Designing a minibinder against a Pasteurellaceae plasmid stabilization system protein

A surface that mixes exposed leucines with acidic and basic side chains poses a double problem: a partner has to cover hydrocarbon without leaving nearby charges stripped of water and unpaired. Our target, a plasmid stabilization system protein from Pasteurellaceae, presents such a site along a helix and its neighboring strands and loops. All structures and binding effects described here are computed, not measured.

The target sequence, possibly one domain of the protein: MLKAFVISEQAKKDLSNIFDSVSDYTGSVTSAAKLREAFFDKFELIRLLPKTGKQRNDDTRETFCRHYRVVYREFDDRVEILTVIHSRRKYPQ

The starting binder, 91 residues long: SSPEMIAEIKTLIAQAKALLEKIGKKDPAIYTKNELEVIAVARRIYVKLVQSINDYLSETPPPDIDEEDLDNFISELKEFAAFLQKLAAKN

A model of the two together, with the target as the first chain:
Amino acid sequence: MLKAFVISEQAKKDLSNIFDSVSDYTGSVTSAAKLREAFFDKFELIRLLPKTGKQRNDDTRETFCRHYRVVYREFDDRVEILTVIHSRRKYPQ
Amino acid sequence: SSPEMIAEIKTLIAQAKALLEKIGKKDPAIYTKNELEVIAVARRIYVKLVQSINDYLSETPPPDIDEEDLDNFISELKEFAAFLQKLAAKN
């Protein structure tokens, strides 16, 4: 019923770069920490409801967290977070 | 239309809340250890999902609302409510 989630090496690198960039830009470790929490909350939603993300052409799904697109793949025993990329469209301001 | 979609989101949030309340009134012994873990995770997700929707609506003034974003929230809430209905139906 409840699958584990696994963060791929590419997604770990993506997240590290995102957190460093947010910390540098805002001058606030609190802003980076809030974004980290938002990502892990999204990963919890994904592992509970793996089919909620929009299906892509390549057997992956995508969902969004703040201004970022989260790409993942569902397996029988887990969901794997494949990449995290900035999305200009998701949260227009 | 965006006002109609926002009203649907609010209805779905209320539905999910009511289902979690119904689950909480059941004898926990009817659930397996894994189901109890899932219920605990679902309660946390409810709070975070509602917070995310409220943040979006407060940060996005009406002319800037993207109905695709609202449709995504509706889809997530419908799947979440359907999942909760299975747990609430257990005897």
């Amino acid at each position: 019923m409840l699958k584990a989630f696994v963060i791929s090496e590419q997604a770990k690198k993506d997240l590290s770069n995102i957190f460093d960039s947010v910390s540098d830009y805002t001058g606030s470790v609190t802003s980076a920490a809030k974004l980290r929490e938002a990502f892990f909350d999204k990963f919890e939603l994904i592992r509970l409801l793996p089919k909620t993300g929009k299906q892509r052409n390549d057997d992956t799904r995508e969902t969004f967290c703040r201004h970022y697109r989260v790409v993942y793949r569902e397996f029988d025993d887990r969901v794997e977070i494949l990449t995290v990329i900035h999305s200009r469209r998701k949260y227009p301001q | 239309s965006s006002p109609e979609m926002i009203a649907e989101i609010k209805t779905l949030i209320a539905q999910a809340k009511a289902l979690l309340e119904k689950i909480g009134k059941k004898d926990p012994a009817i659930y397996t250890k894994n189901e109890l873990e899932v219920i605990a995770v679902a309660r946390r997700i409810y709070v975070k999902l509602v917070q995310s929707i409220n943040d979006y609506l407060s940060e996005t003034p009406p002319p800037d609302i993207d109905e695709e974003d609202l449709d995504n929230f509706i889809s997530e809430l419908k799947e979440f409510a359907a999942f909760l209905q299975k747990l609430a139906a257990k005897n």

Each variant makes one replacement in the binder and is compared with the incumbent, the best design so far.

We begin with p.Lys48His. Lys48, on the binder's second helix, forms a salt bridge with target Glu37 and lies against target Asp41. Predicted binding is about the same, so lysine stays. Histidine gives up the bridge but hydrogen-bonds to Asp41, while the binder shifts and its Val38 leaves target Met1. One polar contact may compensate for the other.

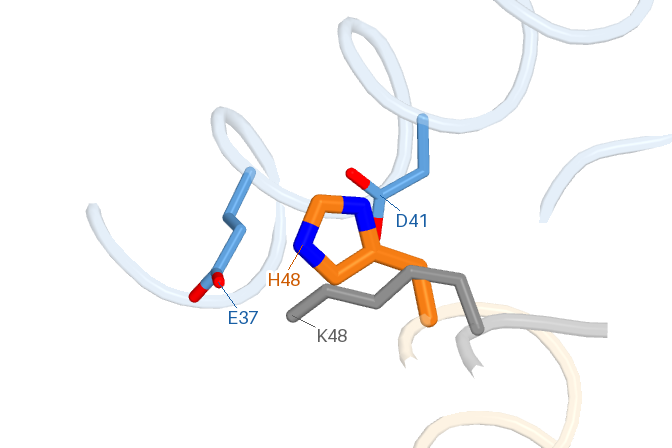
Binder p.Lys48His beside target Glu37 and Asp41, with the old side chain gray, the new one orange and target residues blue. Throughout, dashed lines are the polar contacts of just the one model drawn; the text follows the consensus of the predictions, so the two can differ.

On the same helix, p.Ile45Trp replaces an isoleucine that rests against target Glu44, Leu45 and Leu48. The variant is predicted to bind far worse. No reliable pose emerges, so its contacts are unknown, but the indole ring is plausibly too large to fit against the target helix.

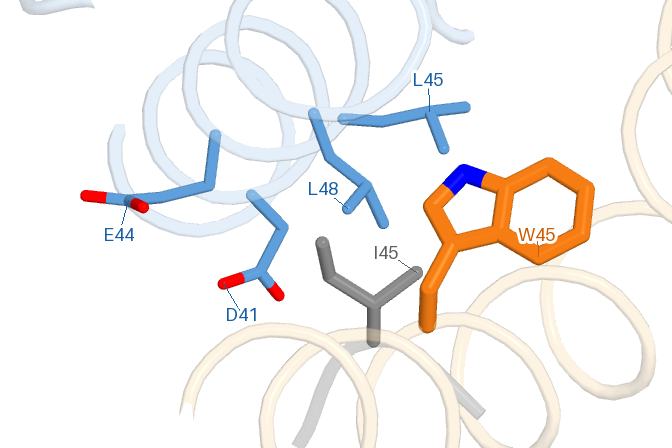
Binder p.Ile45Trp with target Asp41, Glu44, Leu45 and Leu48.

With p.Ile45Phe, a smaller ring takes the isoleucine's place against those same residues. Predicted binding is worse. Of the original partners, phenylalanine keeps only target Leu45. Elsewhere, binder Val38 loses target Met1, binder Val41 meets target Leu48, and binder Asn34 and Glu76 hydrogen-bond to the target's Leu2 backbone and Thr63, respectively. These gains apparently cannot offset a poorer local fit.

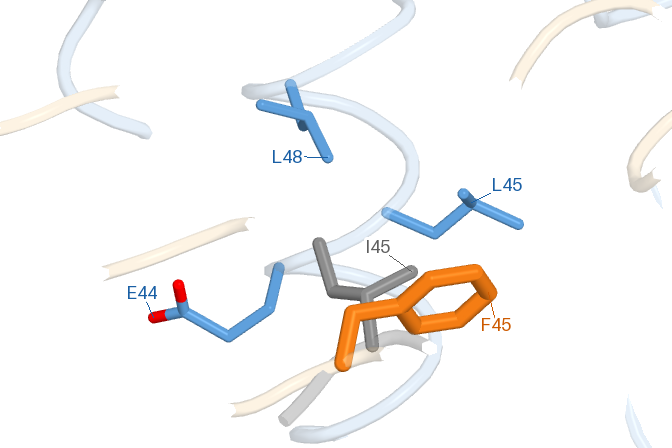
Binder p.Ile45Phe with target Glu44, Leu45 and Leu48.

Binder Val38 contacts target Met1 and Leu2, and p.Val38Thr exchanges one of its methyl groups for a hydroxyl. The prediction hardly moves, and valine is retained. Threonine only grazes target Leu2 and Leu48, while binder Asn34 picks up Met1. The valine's contacts therefore seem minor or easily replaced.

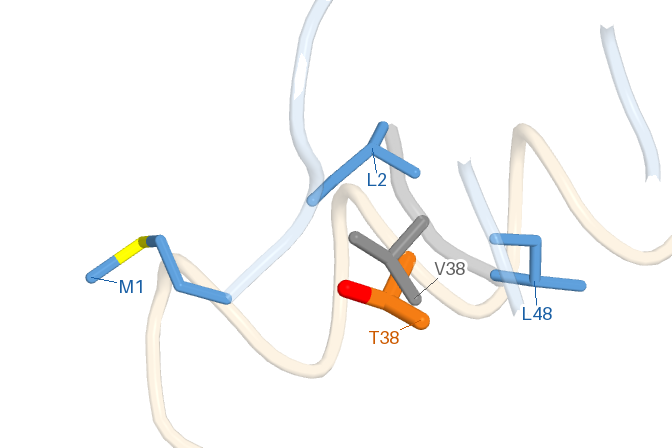
Binder p.Val38Thr with target Met1, Leu2 and Leu48.

The replacement p.Ala42Gly removes a second-helix methyl group that just brushes target Leu48. This variant is predicted to bind far worse and cannot be placed on the target with confidence. So light a contact does not explain the loss; glycine's flexibility may instead destabilize the helix.

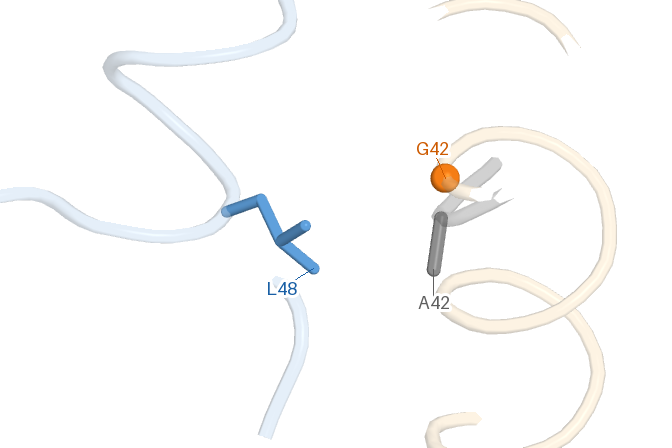
Binder p.Ala42Gly, laid onto the incumbent's pose, near target Leu48.

On the binder's third helix, p.Glu76Asn alters a glutamate that pairs with target Lys42 and touches target Leu45. The modelled result is worse binding. Asparagine keeps the leucine contact and hydrogen-bonds to the lysine, but the pose moves and binder Val38 loses target Met1. A short neutral amide is probably a poor substitute for the carboxylate.

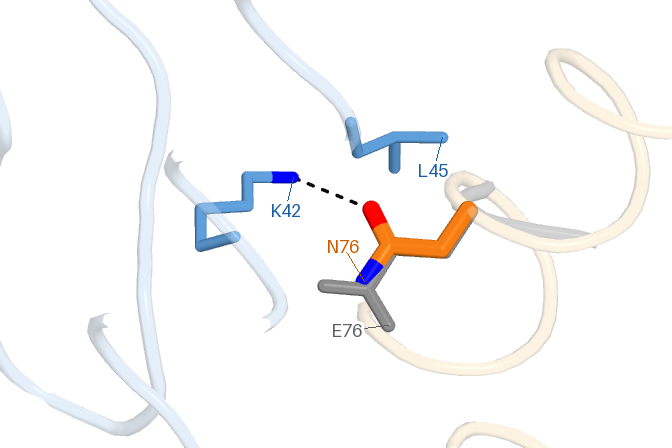
Binder p.Glu76Asn with target Lys42 and Leu45, the old binder laid onto the new pose.

In p.Ile45Arg, a long cation replaces the isoleucine lying against target Glu44, Leu45 and Leu48. Binding is predicted to be far worse, with no dependable pose. Although arginine could in principle pair with the glutamate, fitting its bulk and charge beside the leucines likely costs too much.

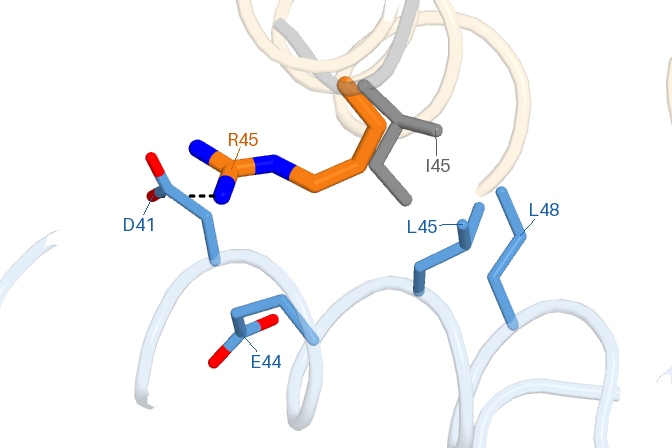
Binder p.Ile45Arg with target Asp41, Glu44, Leu45 and Leu48.

The replacement p.Glu76Arg reverses the charge of the residue that bridges to target Lys42 and contacts target Leu45. The variant is expected to bind far worse, and its placement is uncertain. Together with the asparagine result, this suggests that removing the negative charge forfeits an attraction and reversing it adds repulsion.

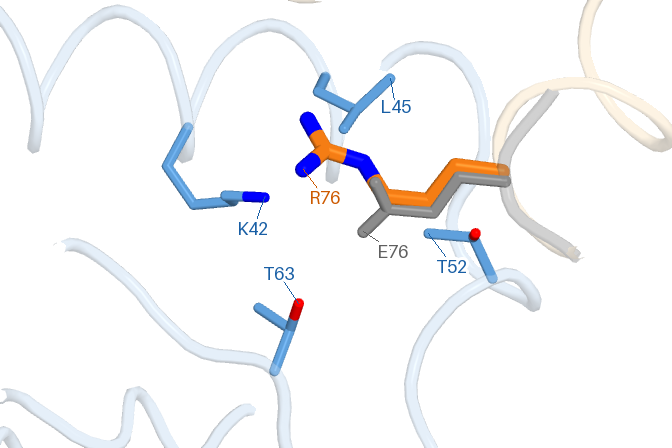
Binder p.Glu76Arg, laid onto the incumbent's pose, with target Lys42, Leu45, Thr52 and Thr63.

Now consider p.Ile45Val, which takes one carbon from the side chain facing target Glu44, Leu45 and Leu48. It is predicted to bind better and becomes the incumbent. Valine keeps these partners, and binder Asn72 and Glu76 gain hydrogen bonds to target Thr63, though binder Val38 loses target Met1. The smaller residue may let the neighboring helix settle more favorably.

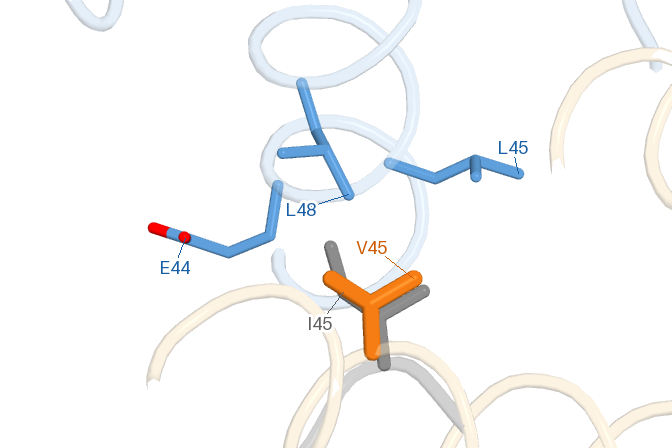
Binder p.Ile45Val with target Glu44, Leu45 and Leu48.

In this incumbent, second-helix Glu59 forms a salt bridge with target Arg66, and p.Glu59Gln neutralizes it. Predicted binding is essentially unchanged, so glutamate stays. Glutamine finds no lasting partner, and binder Asn72 loses its bond to target Thr63. The bridge may contribute little, as is common when water competes for both charges.

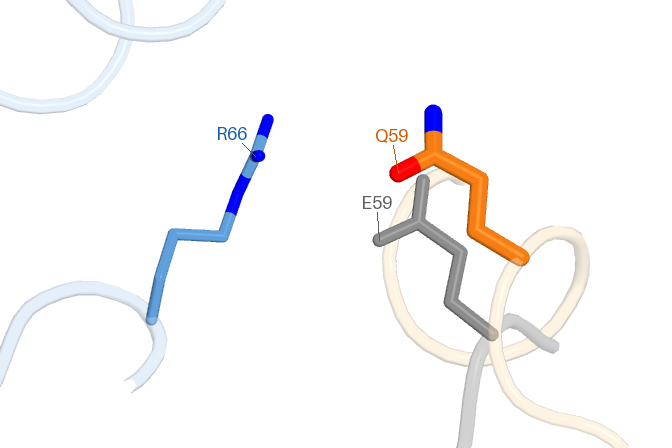
Binder p.Glu59Gln with target Arg66.

Binder Val41, also on the second helix, touches target Leu2; p.Val41Trp puts an indole there. The prediction is for far worse binding. Without a trustworthy pose we can only infer the cause, most simply that the ring crowds the target.

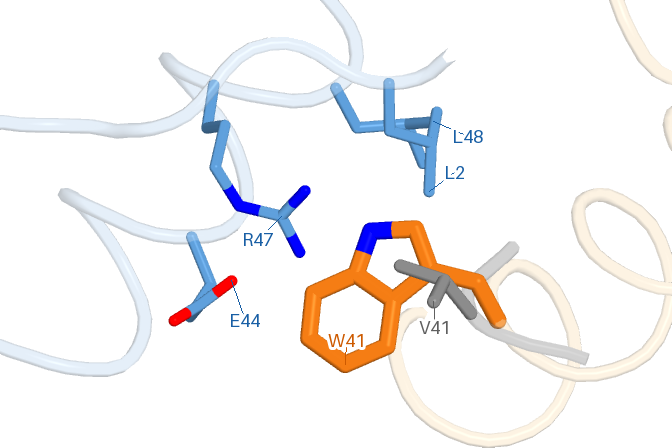
Binder p.Val41Trp with target Leu2, Glu44, Arg47 and Leu48.

With p.Val41Ser, the same valine beside target Leu2 becomes small and polar. This variant is predicted to bind about as well as the incumbent and is not adopted. Serine still touches Leu2, although binder Arg44 loses a salt bridge to target Glu44 and binder Asn72 its bond to target Thr63. Position 41 appears more sensitive to bulk than to polarity.

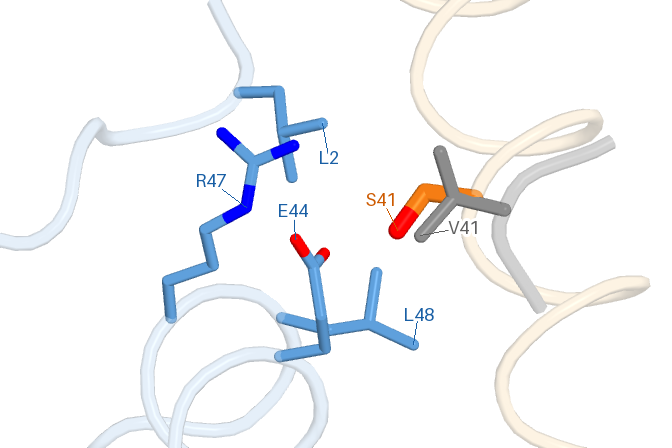
Binder p.Val41Ser with target Leu2, Glu44, Arg47 and Leu48.

On the third helix, p.Asn72Thr changes a residue that hydrogen-bonds to target Thr63 and leans on target Phe64. Computed binding stays level, and asparagine remains. Threonine only skims both partners, and the bridge from binder Arg44 to target Glu44 disappears. Neither polar link seems essential.

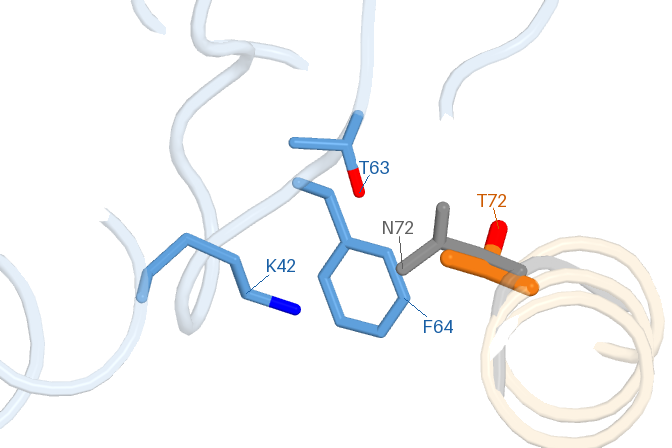
Binder p.Asn72Thr with target Lys42, Thr63 and Phe64.

The replacement p.Val45Met sets a flexible chain where valine meets target Glu44, Leu45 and Leu48. Far worse binding is predicted. Methionine keeps these neighbors; binder Val41 gains target Leu48 and binder Asp69 pairs with target Arg89, while binder Asn72 loses its bond to target Thr63. The contacts alone do not explain so large a drop, which may reflect methionine's length and the cost of immobilizing it.

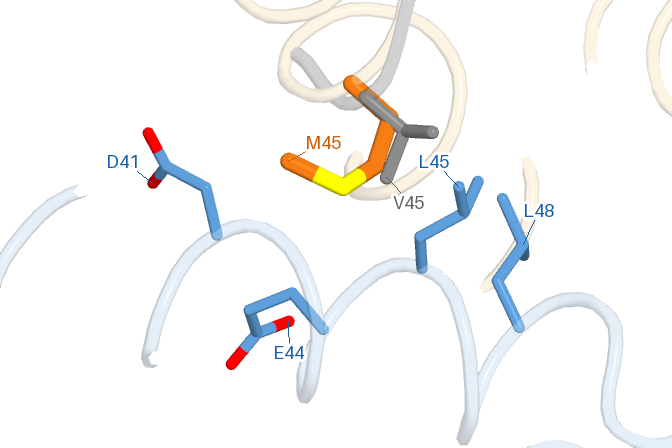
Binder p.Val45Met with target Asp41, Glu44, Leu45 and Leu48.

In p.Val45Leu, the side chain facing that same patch grows by one carbon and branches farther from the backbone. The variant is predicted to bind worse. Leucine retains valine's partners, but binder Asn72 again loses its bond to target Thr63. Shape, beyond hydrophobicity alone, seems to matter here.

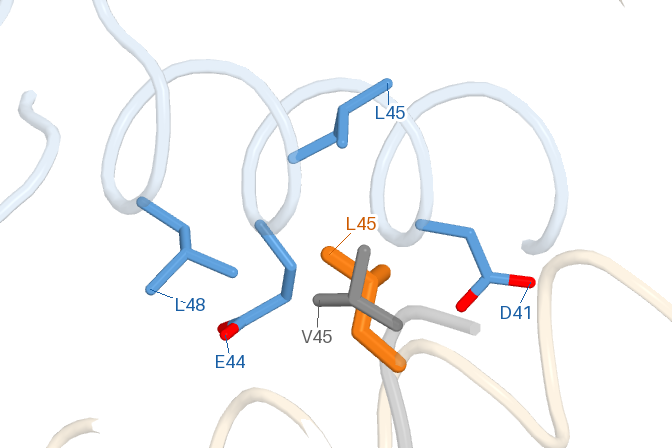
Binder p.Val45Leu with target Asp41, Glu44, Leu45 and Leu48.

Next, p.Ala42Ile enlarges the alanine that lightly touches target Leu48. Modelled binding is far worse. Isoleucine makes no stable contact and the binder shifts, losing the links from its Val41, Glu59 and Asn72 to target Leu2, Arg66 and Thr63, respectively. Since glycine also fares badly, alanine probably supplies a useful combination of small size and helix stability.

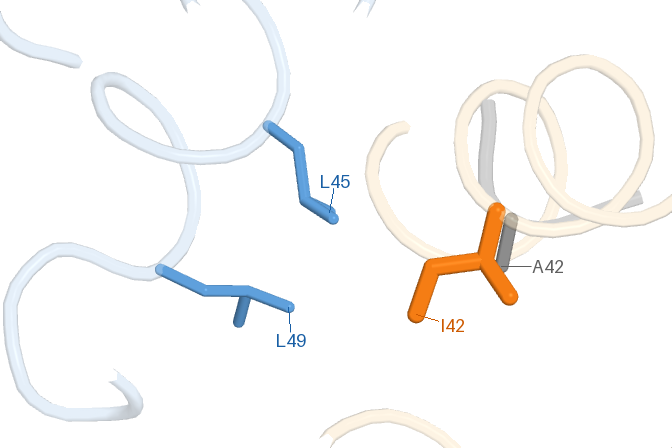
Binder p.Ala42Ile with target Leu45 and Leu49, the old binder laid onto the new pose.

Binder Phe80, on the third helix, lies against target Leu48 and Leu49, and p.Phe80Leu makes it aliphatic. The variant is predicted to bind better, so Leu80 joins Val45 in the incumbent. Leucine keeps only target Leu49, but binder Leu49 now reaches target Leu45, binder Glu76 target Thr52, and binder Glu79 target Leu49. Removing the ring may let the surrounding residues close in.

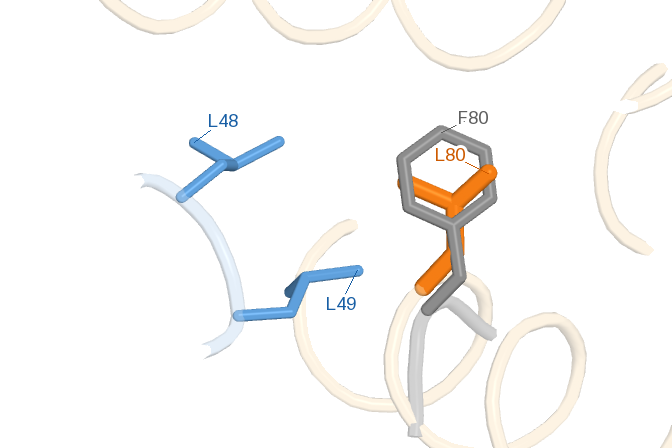
Binder p.Phe80Leu with target Leu48 and Leu49.

With p.Asn72Tyr, a phenol replaces the amide that bonds to target Thr63 and touches target Phe64. There is no appreciable change in predicted binding, and the incumbent stands. Tyrosine spreads across target Lys54, Glu62, Thr63 and Phe64, and binder Asp69 and Phe73 also meet Phe64. However, binder positions 72 and 76 lose their hydrogen bonds to Thr63, perhaps cancelling the extra packing.

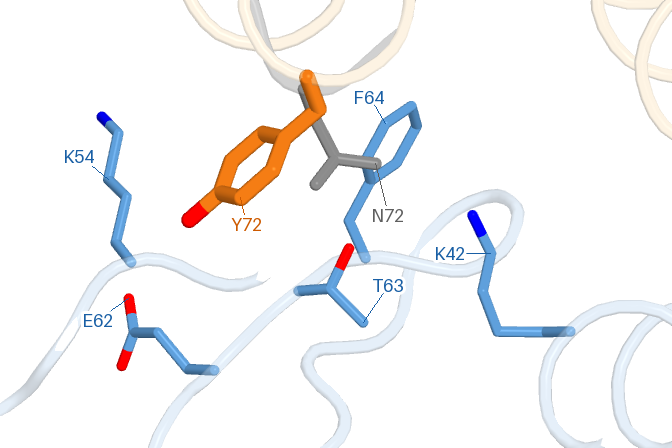
Binder p.Asn72Tyr with target Lys42, Lys54, Glu62, Thr63 and Phe64.

The replacement p.Asp69Lys reverses a third-helix charge in only glancing contact with target Phe64 and Arg66. Predicted binding is better, and lysine is carried forward. It lies against Phe64 and hydrogen-bonds to the Arg66 backbone; binder Lys48 gains a bridge to target Asp41, while binder Glu59 loses its bridge to Arg66. Lysine's reach probably helps, offering hydrocarbon to the ring and an amino group to the backbone.

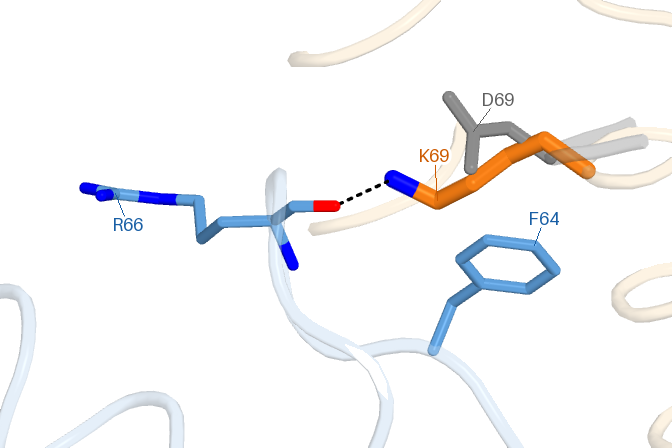
Binder p.Asp69Lys with target Phe64 and Arg66.

The best design overall combines p.Ile45Val, p.Phe80Leu and p.Asp69Lys. It is predicted to bind far better than the start, with a confidently modelled interface.

Its sequence: SSPEMIAEIKTLIAQAKALLEKIGKKDPAIYTKNELEVIAVARRVYVKLVQSINDYLSETPPPDIDEEKLDNFISELKELAAFLQKLAAKN

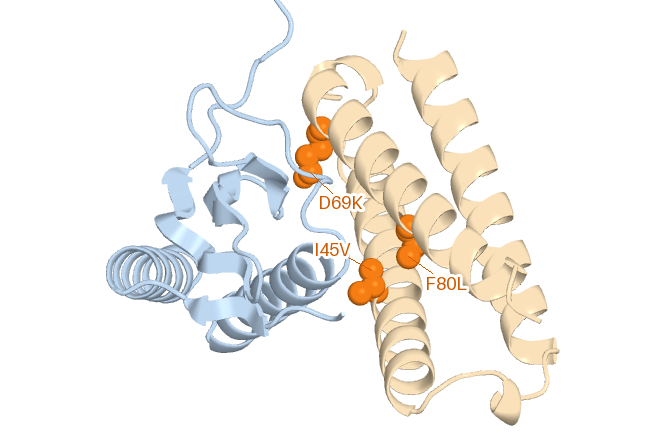
The whole final complex, with the target pale blue, the binder pale orange and the side chains that differ from the start as orange spheres.

For this target, the predictions favor close, uncrowded packing over its Leu45, Leu48 and Leu49. Binder position 45 does best with compact valine, and position 80 with leucine rather than phenylalanine, while binder Leu49 and Phe83, neither varied here, complete the hydrophobic cover. Alanine is preferred at binder position 42, and position 41 accepts a small side chain, whether polar or not.

Around that core, the predictions favor glutamate at binder position 76, facing target Lys42 and Thr63, and lysine at position 69, reaching target Phe64 and the Arg66 backbone. Binder positions 38, 48, 59 and 72 tolerate the replacements tried. In the binder, the predictions argue against long, aromatic or positively charged residues at 45, tryptophan at 41, glycine or branched bulk at 42, and removing or reversing the charge at 76.